The starting design is a helical minibinder of 93 residues, set against a toxin from Algoriphagus, or possibly one domain of it.

Target sequence: MASYRLSVKAEEDLTEIYTYGILQFGYSQAGRYTAGLEETLLNLAQFLYLGKESNFLYRGLREFIYKSHLIFYLIEEEGILIVRILHQSRDYKNFI

Starting design: SKKEEAKEIVKQIEGPMKMVEENVGKDSDKTEQSLVNAFQLLSNLDFKEKLEKYLKKVEAVLKSAMKKDPKLKHLGGMLAGKIKDLKEKIKNQ

The two are predicted to dock like this:
Amino acid sequence: MASYRLSVKAEEDLTEIYTYGILQFGYSQAGRYTAGLEETLLNLAQFLYLGKESNFLYRGLREFIYKSHLIFYLIEEEGILIVRILHQSRDYKNFI
Amino acid sequence: SKKEEAKEIVKQIEGPMKMVEENVGKDSDKTEQSLVNAFQLLSNLDFKEKLEKYLKKVEAVLKSAMKKDPKLKHLGGMLAGKIKDLKEKIKNQ
């Protein structure tokens, strides 16, 4: 079965996205945003090449846009590793 | 390698294409998502001959799905820019 795993930093990123969403938009909207984000992670695990190459940042790294965030992942033998999930406004070169 | 990645992308396009076949007229949301996935995979296919071949196939399936399911007619407009970009990519390779 296609699956994804989150790096420690990606887990923290996901928590921060949810927490920020609650503070800015409330529980309902934050919940819908993060549910859609998690559905996107499952879709990337099923279709490994949906993200474009980001070899400049790290060899093999792929990136995919979900709304206001960039999902960075690596393809593994059995699924994908989500490396980071960063807001598009960030200079993500310093956080990879 | 680029050649190996192209082979894997082509294999992965078959998944969404099968999902369209199975869901068109039955589940509009799954059909739409499958078509979006197929075009997104094509956008990462950096091998001209395969890109040209599979773009034709996926575009034909899109047109057929839009005819069969009125809820999907918006996909023509939504995907027009991506289709144009893919055709330009083929010309410029």
């Amino acid at each position: 079965m296609a699956s994804y795993r989150l790096s420690v930093k990606a887990e923290e990123d996901l928590t921060e996205i949810y927490t920020y969403g609650i503070l800015q938009f409330g529980y309902s909207q934050a919940g819908r945003y993060t549910a859609g984000l998690e559905e996107t992670l499952l879709n990337l695990a099923q279709f490994l090449y949906l993200g474009k190459e980001s070899n400049f940042l790290y060899r093999g790294l792929r990136e995919f846009i979900y709304k206001s965030h960039l999902i960075f992942y690596l393809i593994e033998e059995e699924g994908i590793l989500i490396v980071r999930i960063l807001h598009q406004s960030r200079d993500y070169k310093n956080f990879i | 390698s680029k050649k190996e990645e192209a082979k894997e992308i082509v294999k992965q396009i078959e998944g969404p294409m099968k999902m369209v076949e199975e869901n068109v007229g039955k589940d509009s949301d799954k059909t739409e998502q499958s078509l979006v996935n197929a075009f997104q995979l094509l956008s990462n296919l950096d091998f001209k001959e395969k890109l040209e071949k599979y773009l034709k196939k996926v575009e034909a399936v899109l047109k057929s799905a839009m005819k069969k399911d009125p809820k999907l007619k918006h996909l023509g407009g939504m995907l027009a820019g991506k289709i144009k970009d893919l055709k330009e990519k083929i010309k410029n390779q």

The binder lays its first two helices against a target loop that runs from F47 to E53. From helix 1, E5, E8 and I9 gather around the target's Y49, P16 rests on F47, and Q12 hydrogen-bonds to the target's backbone. From helix 2, N37, Q40 and L41 surround the target's L50, while N44 makes further backbone hydrogen bonds.

All structures and binding outcomes described here are computational predictions, and none has been measured. Each design is made from, and compared with, the best one so far, called the parent.

## Design 1: K67->E

With K67->E, the predicted complex seems about as tightly bound as before. Position 67 lies on binder helix 3, and neither lysine nor glutamate keeps up any contact with the target. Reversing a charge away from the interface appears to matter little, and the starting design remains the parent.

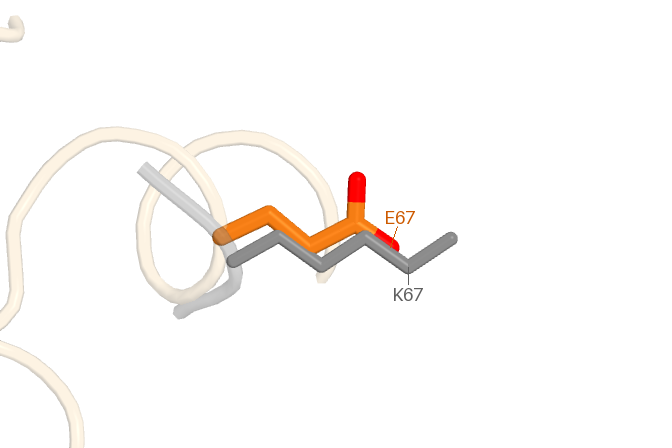
K67->E has no target residue near enough to draw; in the close-ups, the old side chain is gray, the new one orange and target residues blue. The close-ups each come from a single predicted structure, whose polar contacts are dashed; the discussion ignores those that don't recur across predictions.

## Design 2: K73->D

When K73->D is introduced into the parent, predicted binding is left essentially unchanged. This second charge reversal falls on binder helix 4, where neither the long lysine nor the short aspartate engages the target. The change is not kept.

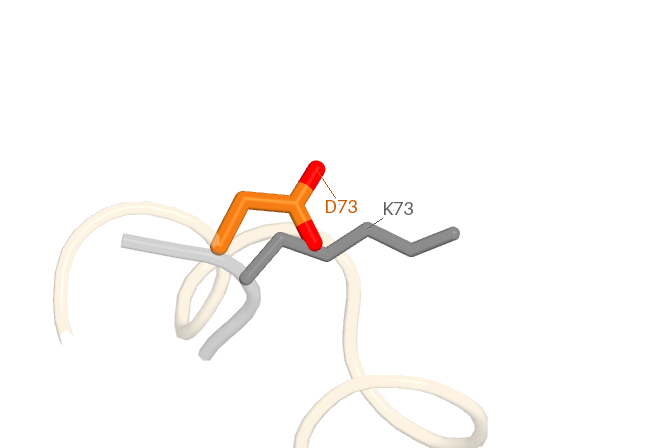
K73->D is shown with no target residue close enough to appear.

## Design 3: L41->F

Taken alone, L41->F is predicted to make the binder hold the target far less tightly. In the parent, L41 on helix 2 packs against both Y49 and L50 of the target. With phenylalanine there, the model cannot place the binder reliably. Both side chains are hydrophobic, so the likely difficulty is shape: a broad, rigid ring may not fit the space that a branched leucine fills. Leucine stays.

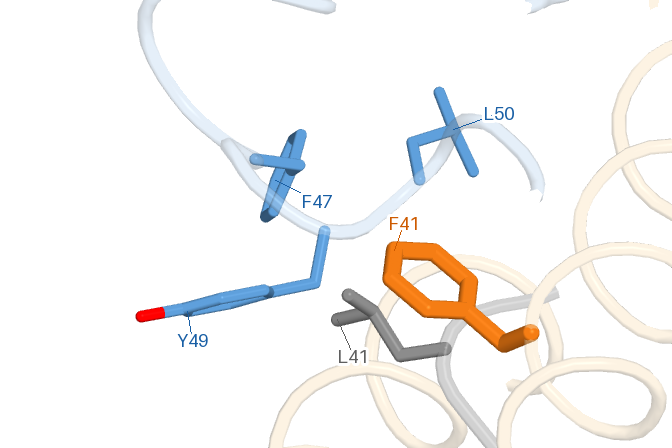
L41->F is shown with target residues F47, Y49 and L50.

## Design 4: E5->R + I9->Q

Together, E5->R + I9->Q render the binder less sticky toward the target in the prediction. Both helix 1 residues originally touch the target's Y49, and E5 also forms a salt bridge with R62 while lying near the like-charged E53. The variant has no dependable bound arrangement.

Arginine might suit E53, but it would set a positive charge against R62. Glutamine, meanwhile, puts a polar amide where isoleucine offers a hydrocarbon surface to the tyrosine ring. Either could account for the loss, and neither is carried forward.

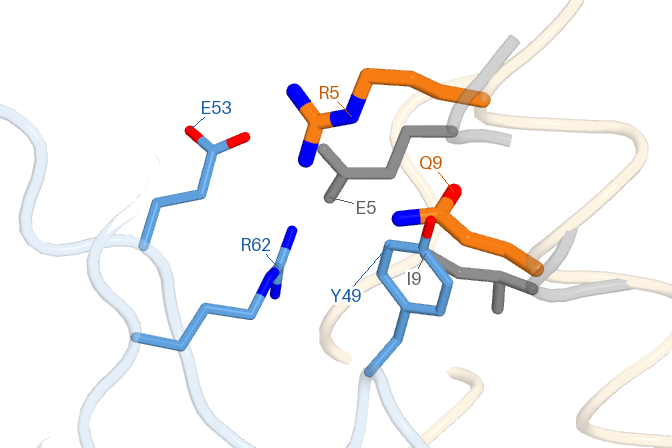
E5->R + I9->Q is overlaid on the parent's pose, with target residues Y49, E53 and R62.

## Design 5: N44->Q

Predicted affinity for the N44->Q variant goes down sharply. On binder helix 2, N44 hydrogen-bonds to the backbone of the target's Y49, L50 and G51 and leans against K52. Glutamine keeps the amide but carries it one methylene farther out, and the binder's placement becomes uncertain. Hydrogen bonds demand particular distances and angles, so the extra length probably puts the amide out of register with the loop. The parent is retained.

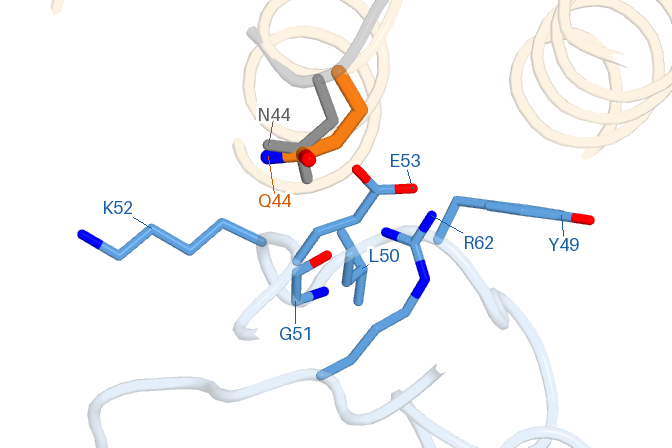
N44->Q is shown beside the target's Y49 to E53 and R62.

## Design 6: N44->T

Set against the parent, the N44->T variant is judged far worse in computed binding. No convincing complex emerges to replace the one in which asparagine grips the loop backbone. Threonine is polar, but it is shorter, branches close to the helix and offers only a hydroxyl. Together with the glutamine result, this suggests that the site needs both the amide and the reach of asparagine, which stays in place.

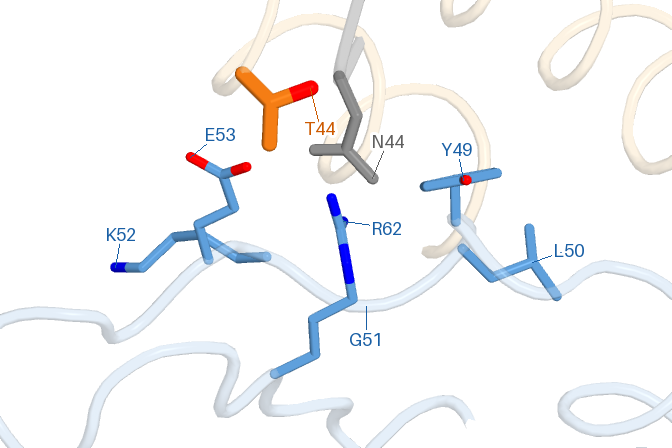
N44->T is shown with the target's Y49 to E53 and R62.

## Design 7: P16->N

With P16->N, the modelled complex seems more tightly bound. Asparagine packs against the target's F47, as proline does in the parent. The other differences lie nearby on helix 1: M19 now reaches F47 too, while Q12 gives up its packing against the target's L48.

Proline lacks a backbone NH and tends to bend a helix. Replacing it may let helix 1 settle more evenly along the phenylalanine, so the benefit could owe more to losing proline than to gaining asparagine. This design becomes the parent.

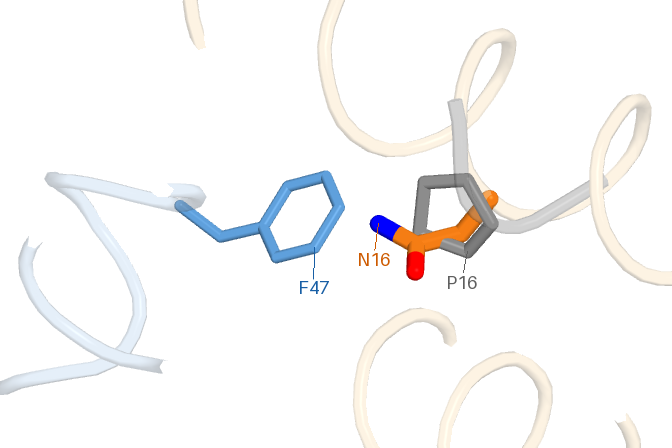
P16->N is shown next to the target's F47.

## Design 8: E8->I

When E8->I is introduced into the parent, predicted binding is weakened. Isoleucine on helix 1 still touches the target's Y49, as glutamate does, but on helix 2 N44 loses its packing against the target's K52. These contacts do not clearly explain the decline. A more hydrophobic neighbor for an aromatic ring is not automatically a better one, and E8 is retained.

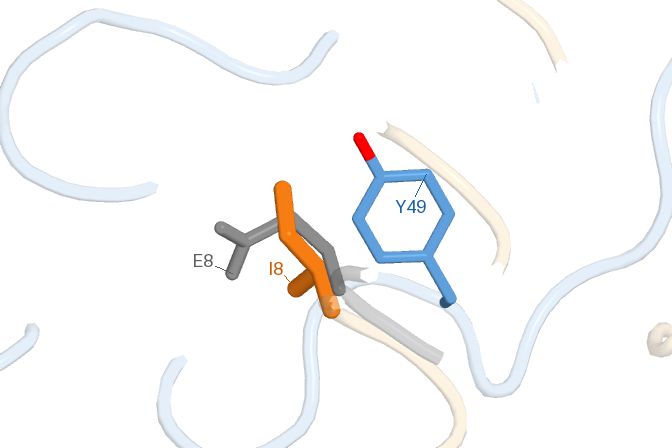
E8->I is shown next to the target's Y49.

## Design 9: N44->L

On its own, the N44->L variant is expected to bind much less tightly than the parent, and the model finds no trustworthy way to dock it. Leucine resembles asparagine in size and branching, but its side chain cannot hydrogen-bond to the backbone of the target's Y49, L50 and G51. Covering those polar groups without giving them partners is probably costly. All the replacements so far point to a need for an amide at just the right distance, and N44 stays.

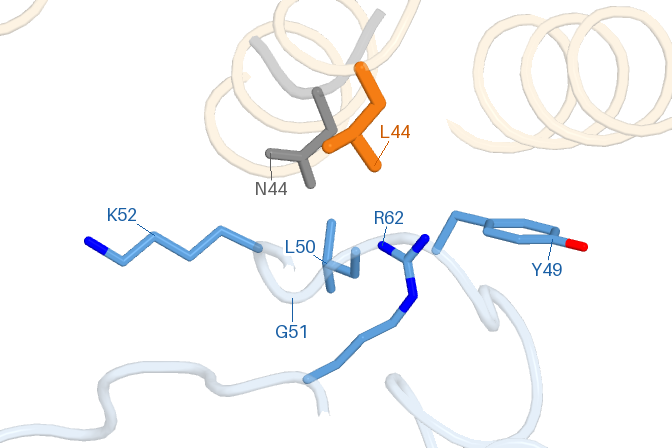
N44->L is shown with the target's Y49 to K52 and R62.

## Design 10: M19->V

In the model, M19->V leaves the binder less sticky toward the target. Methionine extends from helix 1 to the target's F47, whereas valine makes no lasting contact. The shorter side chain presumably cannot span the gap, which supports the idea that the packing gained with P16->N is useful. The parent keeps its methionine.

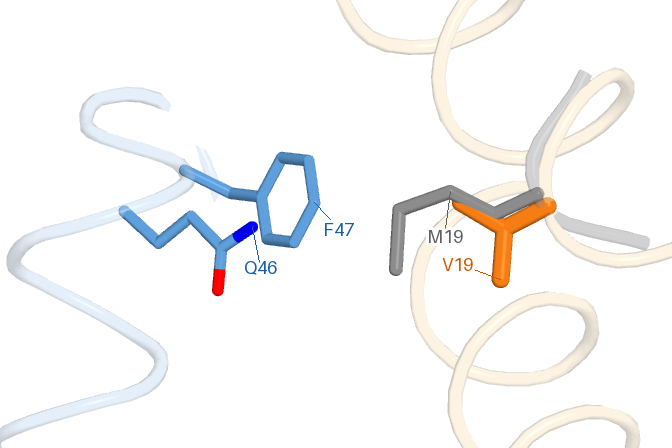
M19->V is shown with target residues Q46 and F47.

## Design 11: E8->Y + Q12->I

Predicted affinity for the E8->Y + Q12->I variant falls steeply. In the parent, E8 lies against the target's Y49, while Q12 touches F47 and hydrogen-bonds to the backbone of L48 and Y49. With both helix 1 residues replaced, the bound position is no longer well defined.

Isoleucine cannot make those hydrogen bonds, and tyrosine may crowd the target's own tyrosine. Position 8 has already proved sensitive by itself, so the loss cannot be assigned to position 12 alone. Both changes are dropped.

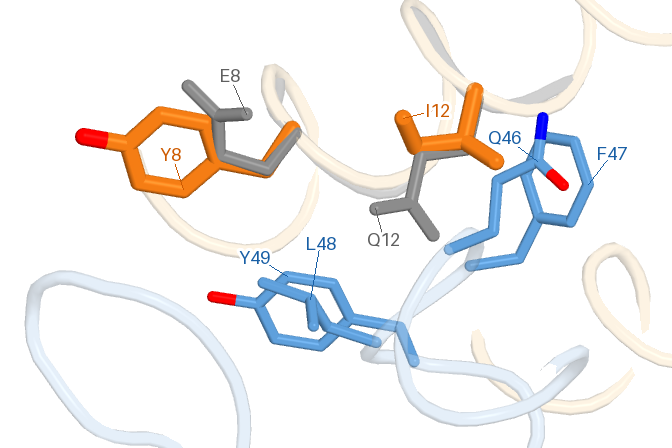
E8->Y + Q12->I is overlaid on the parent's pose, with the target's Q46, F47, L48 and Y49.

## Design 12: I9->L + N37->L

Compared with the parent, I9->L + N37->L is judged much worse in predicted binding. I9 on helix 1 ordinarily packs against the target's Y49, and N37 on helix 2 hydrogen-bonds to the target's N43 while touching L50. The variant yields no reliable complex to inspect.

Leucine at 37 cannot supply the hydrogen bond, and leucine at 9 shifts the branch point of a side chain that meets the ring. Their separate effects are unknown, and the parent stands.

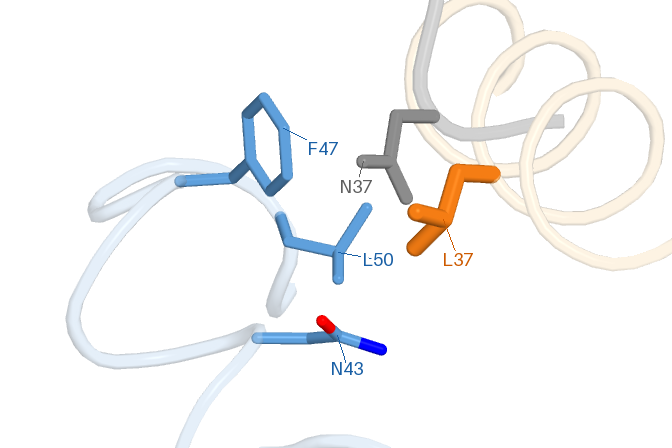
The N37->L change is shown with target residues N43, F47 and L50.

## Design 13: L41->F

With L41->F, now made in the parent that carries N16, the predicted complex seems far more loosely bound. Leucine's packing against the target's Y49 and L50 again gives way to an uncertain placement of the binder. The adjustment in helix 1 apparently makes no room for a ring on helix 2, and L41 is kept.

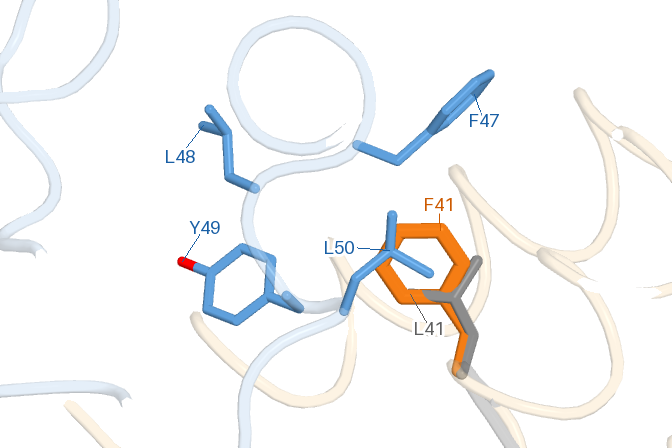
L41->F is overlaid on the parent's pose, with the target's F47, L48, Y49 and L50.

## Design 14: E5->Y

When E5->Y is introduced into the parent, computed binding is greatly weakened, and no credible docking remains. Tyrosine could in principle pack against the target's Y49, and it removes the like charge near E53. It also forfeits the salt bridge to R62, as arginine would in design 4. That ion pair may be worth more than the repulsion costs, although the ring's bulk could contribute too. E5 stays.

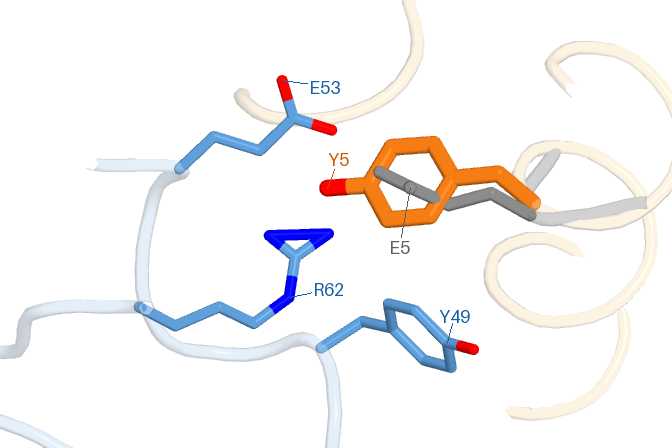
E5->Y is overlaid on the parent's pose, with target residues Y49, E53 and R62.

## Design 15: G15->V + A60->E

Taken as a pair, G15->V + A60->E are predicted to make the binder hold the target more tightly. Glycine on helix 1 has no persistent contact, but valine joins N16 and M19 against the target's F47. Position 60, on helix 3, does not engage the target as either alanine or glutamate.

Added nonpolar surface against the phenylalanine is the more plausible explanation, but neither change is tested alone, and an indirect effect of E60 remains possible. Both pass into the new parent.

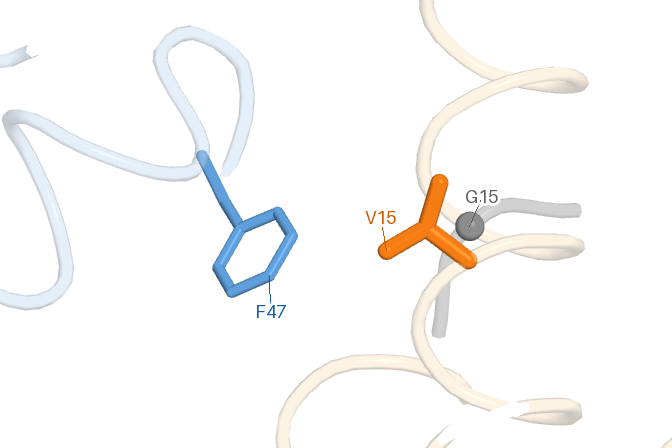
The G15->V change is shown next to the target's F47.

## Design 16: E5->N

E5->N renders the binder far less sticky toward the target in the calculation. The parent's glutamate touches the target's Y49 and pairs with R62, whereas the asparagine variant cannot be positioned with any certainty. Asparagine is small and polar, so excess bulk is an unlikely cause here. What arginine, tyrosine and asparagine share is the lack of a negative charge, which points to the salt bridge as the feature to preserve. The change is discarded.

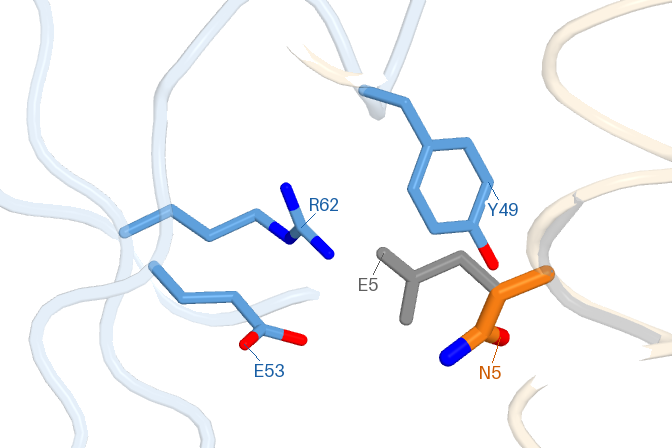
E5->N is overlaid on the parent's pose, with the target's Y49, E53 and R62.

## Design 17: Q12->E

Predicted affinity for the Q12->E variant goes up. In the current parent, Q12 on helix 1 only packs against the target's F47, having lost the backbone hydrogen bonds seen earlier. Glutamate keeps that packing, adds contact with Y49 and restores hydrogen bonds to the backbone of L48 and Y49.

The two side chains are nearly the same shape, but a carboxylate is a stronger hydrogen-bond acceptor than an amide, and probably suits the loop's backbone NH groups better. The change is kept.

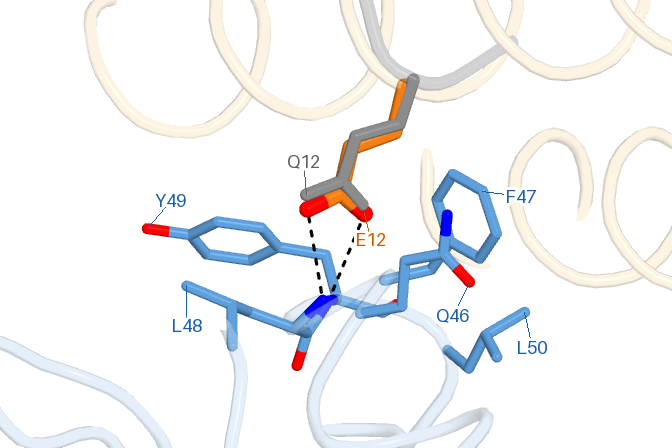
Q12->E is shown beside the target's Q46 to L50.

## The resulting binder

The best design overall is design 17, which carries Q12->E + G15->V + P16->N + A60->E. It is predicted to bind far better than the starting design, through a confidently modelled interface that also includes a salt bridge from the binder's K2 to the target's E53.

Final design: SKKEEAKEIVKEIEVNMKMVEENVGKDSDKTEQSLVNAFQLLSNLDFKEKLEKYLKKVEEVLKSAMKKDPKLKHLGGMLAGKIKDLKEKIKNQ

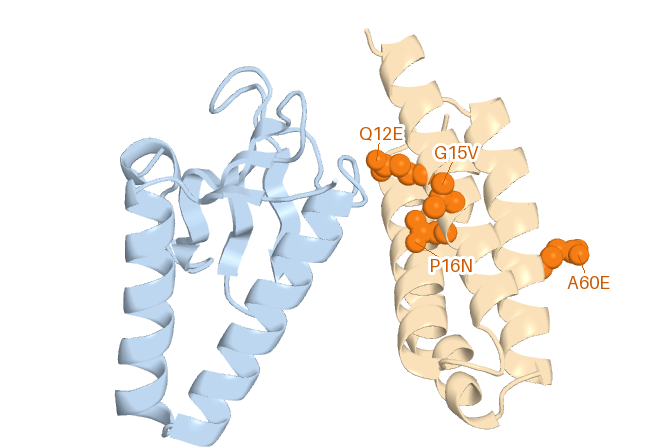
The whole final complex is shown with the target pale blue, the binder pale orange and the side chains that differ from the start as orange spheres.

The predictions favor a binder that meets both the backbone and the side chains of the target's loop. For the backbone, they favor asparagine at binder position 44 and glutamate at 12. Around the target's Y49 and L50, they favor leucine at 41 and glutamate at 8. I9, N37 and Q40 also belong to this surface, though none is tested alone. The target's R62 appears to want an acidic partner at binder position 5, despite the nearby E53. Its F47 is best served by a cluster of side chains, with valine at 15, asparagine in place of proline at 16 and a long methionine at 19.

The same predictions argue against a ring at 41, the loss of negative charge at 5, a short side chain at 19, isoleucine at 8, and any departure from the length or chemistry of N44. Charge reversals at 67 and 73, away from the target, offer no computed gain.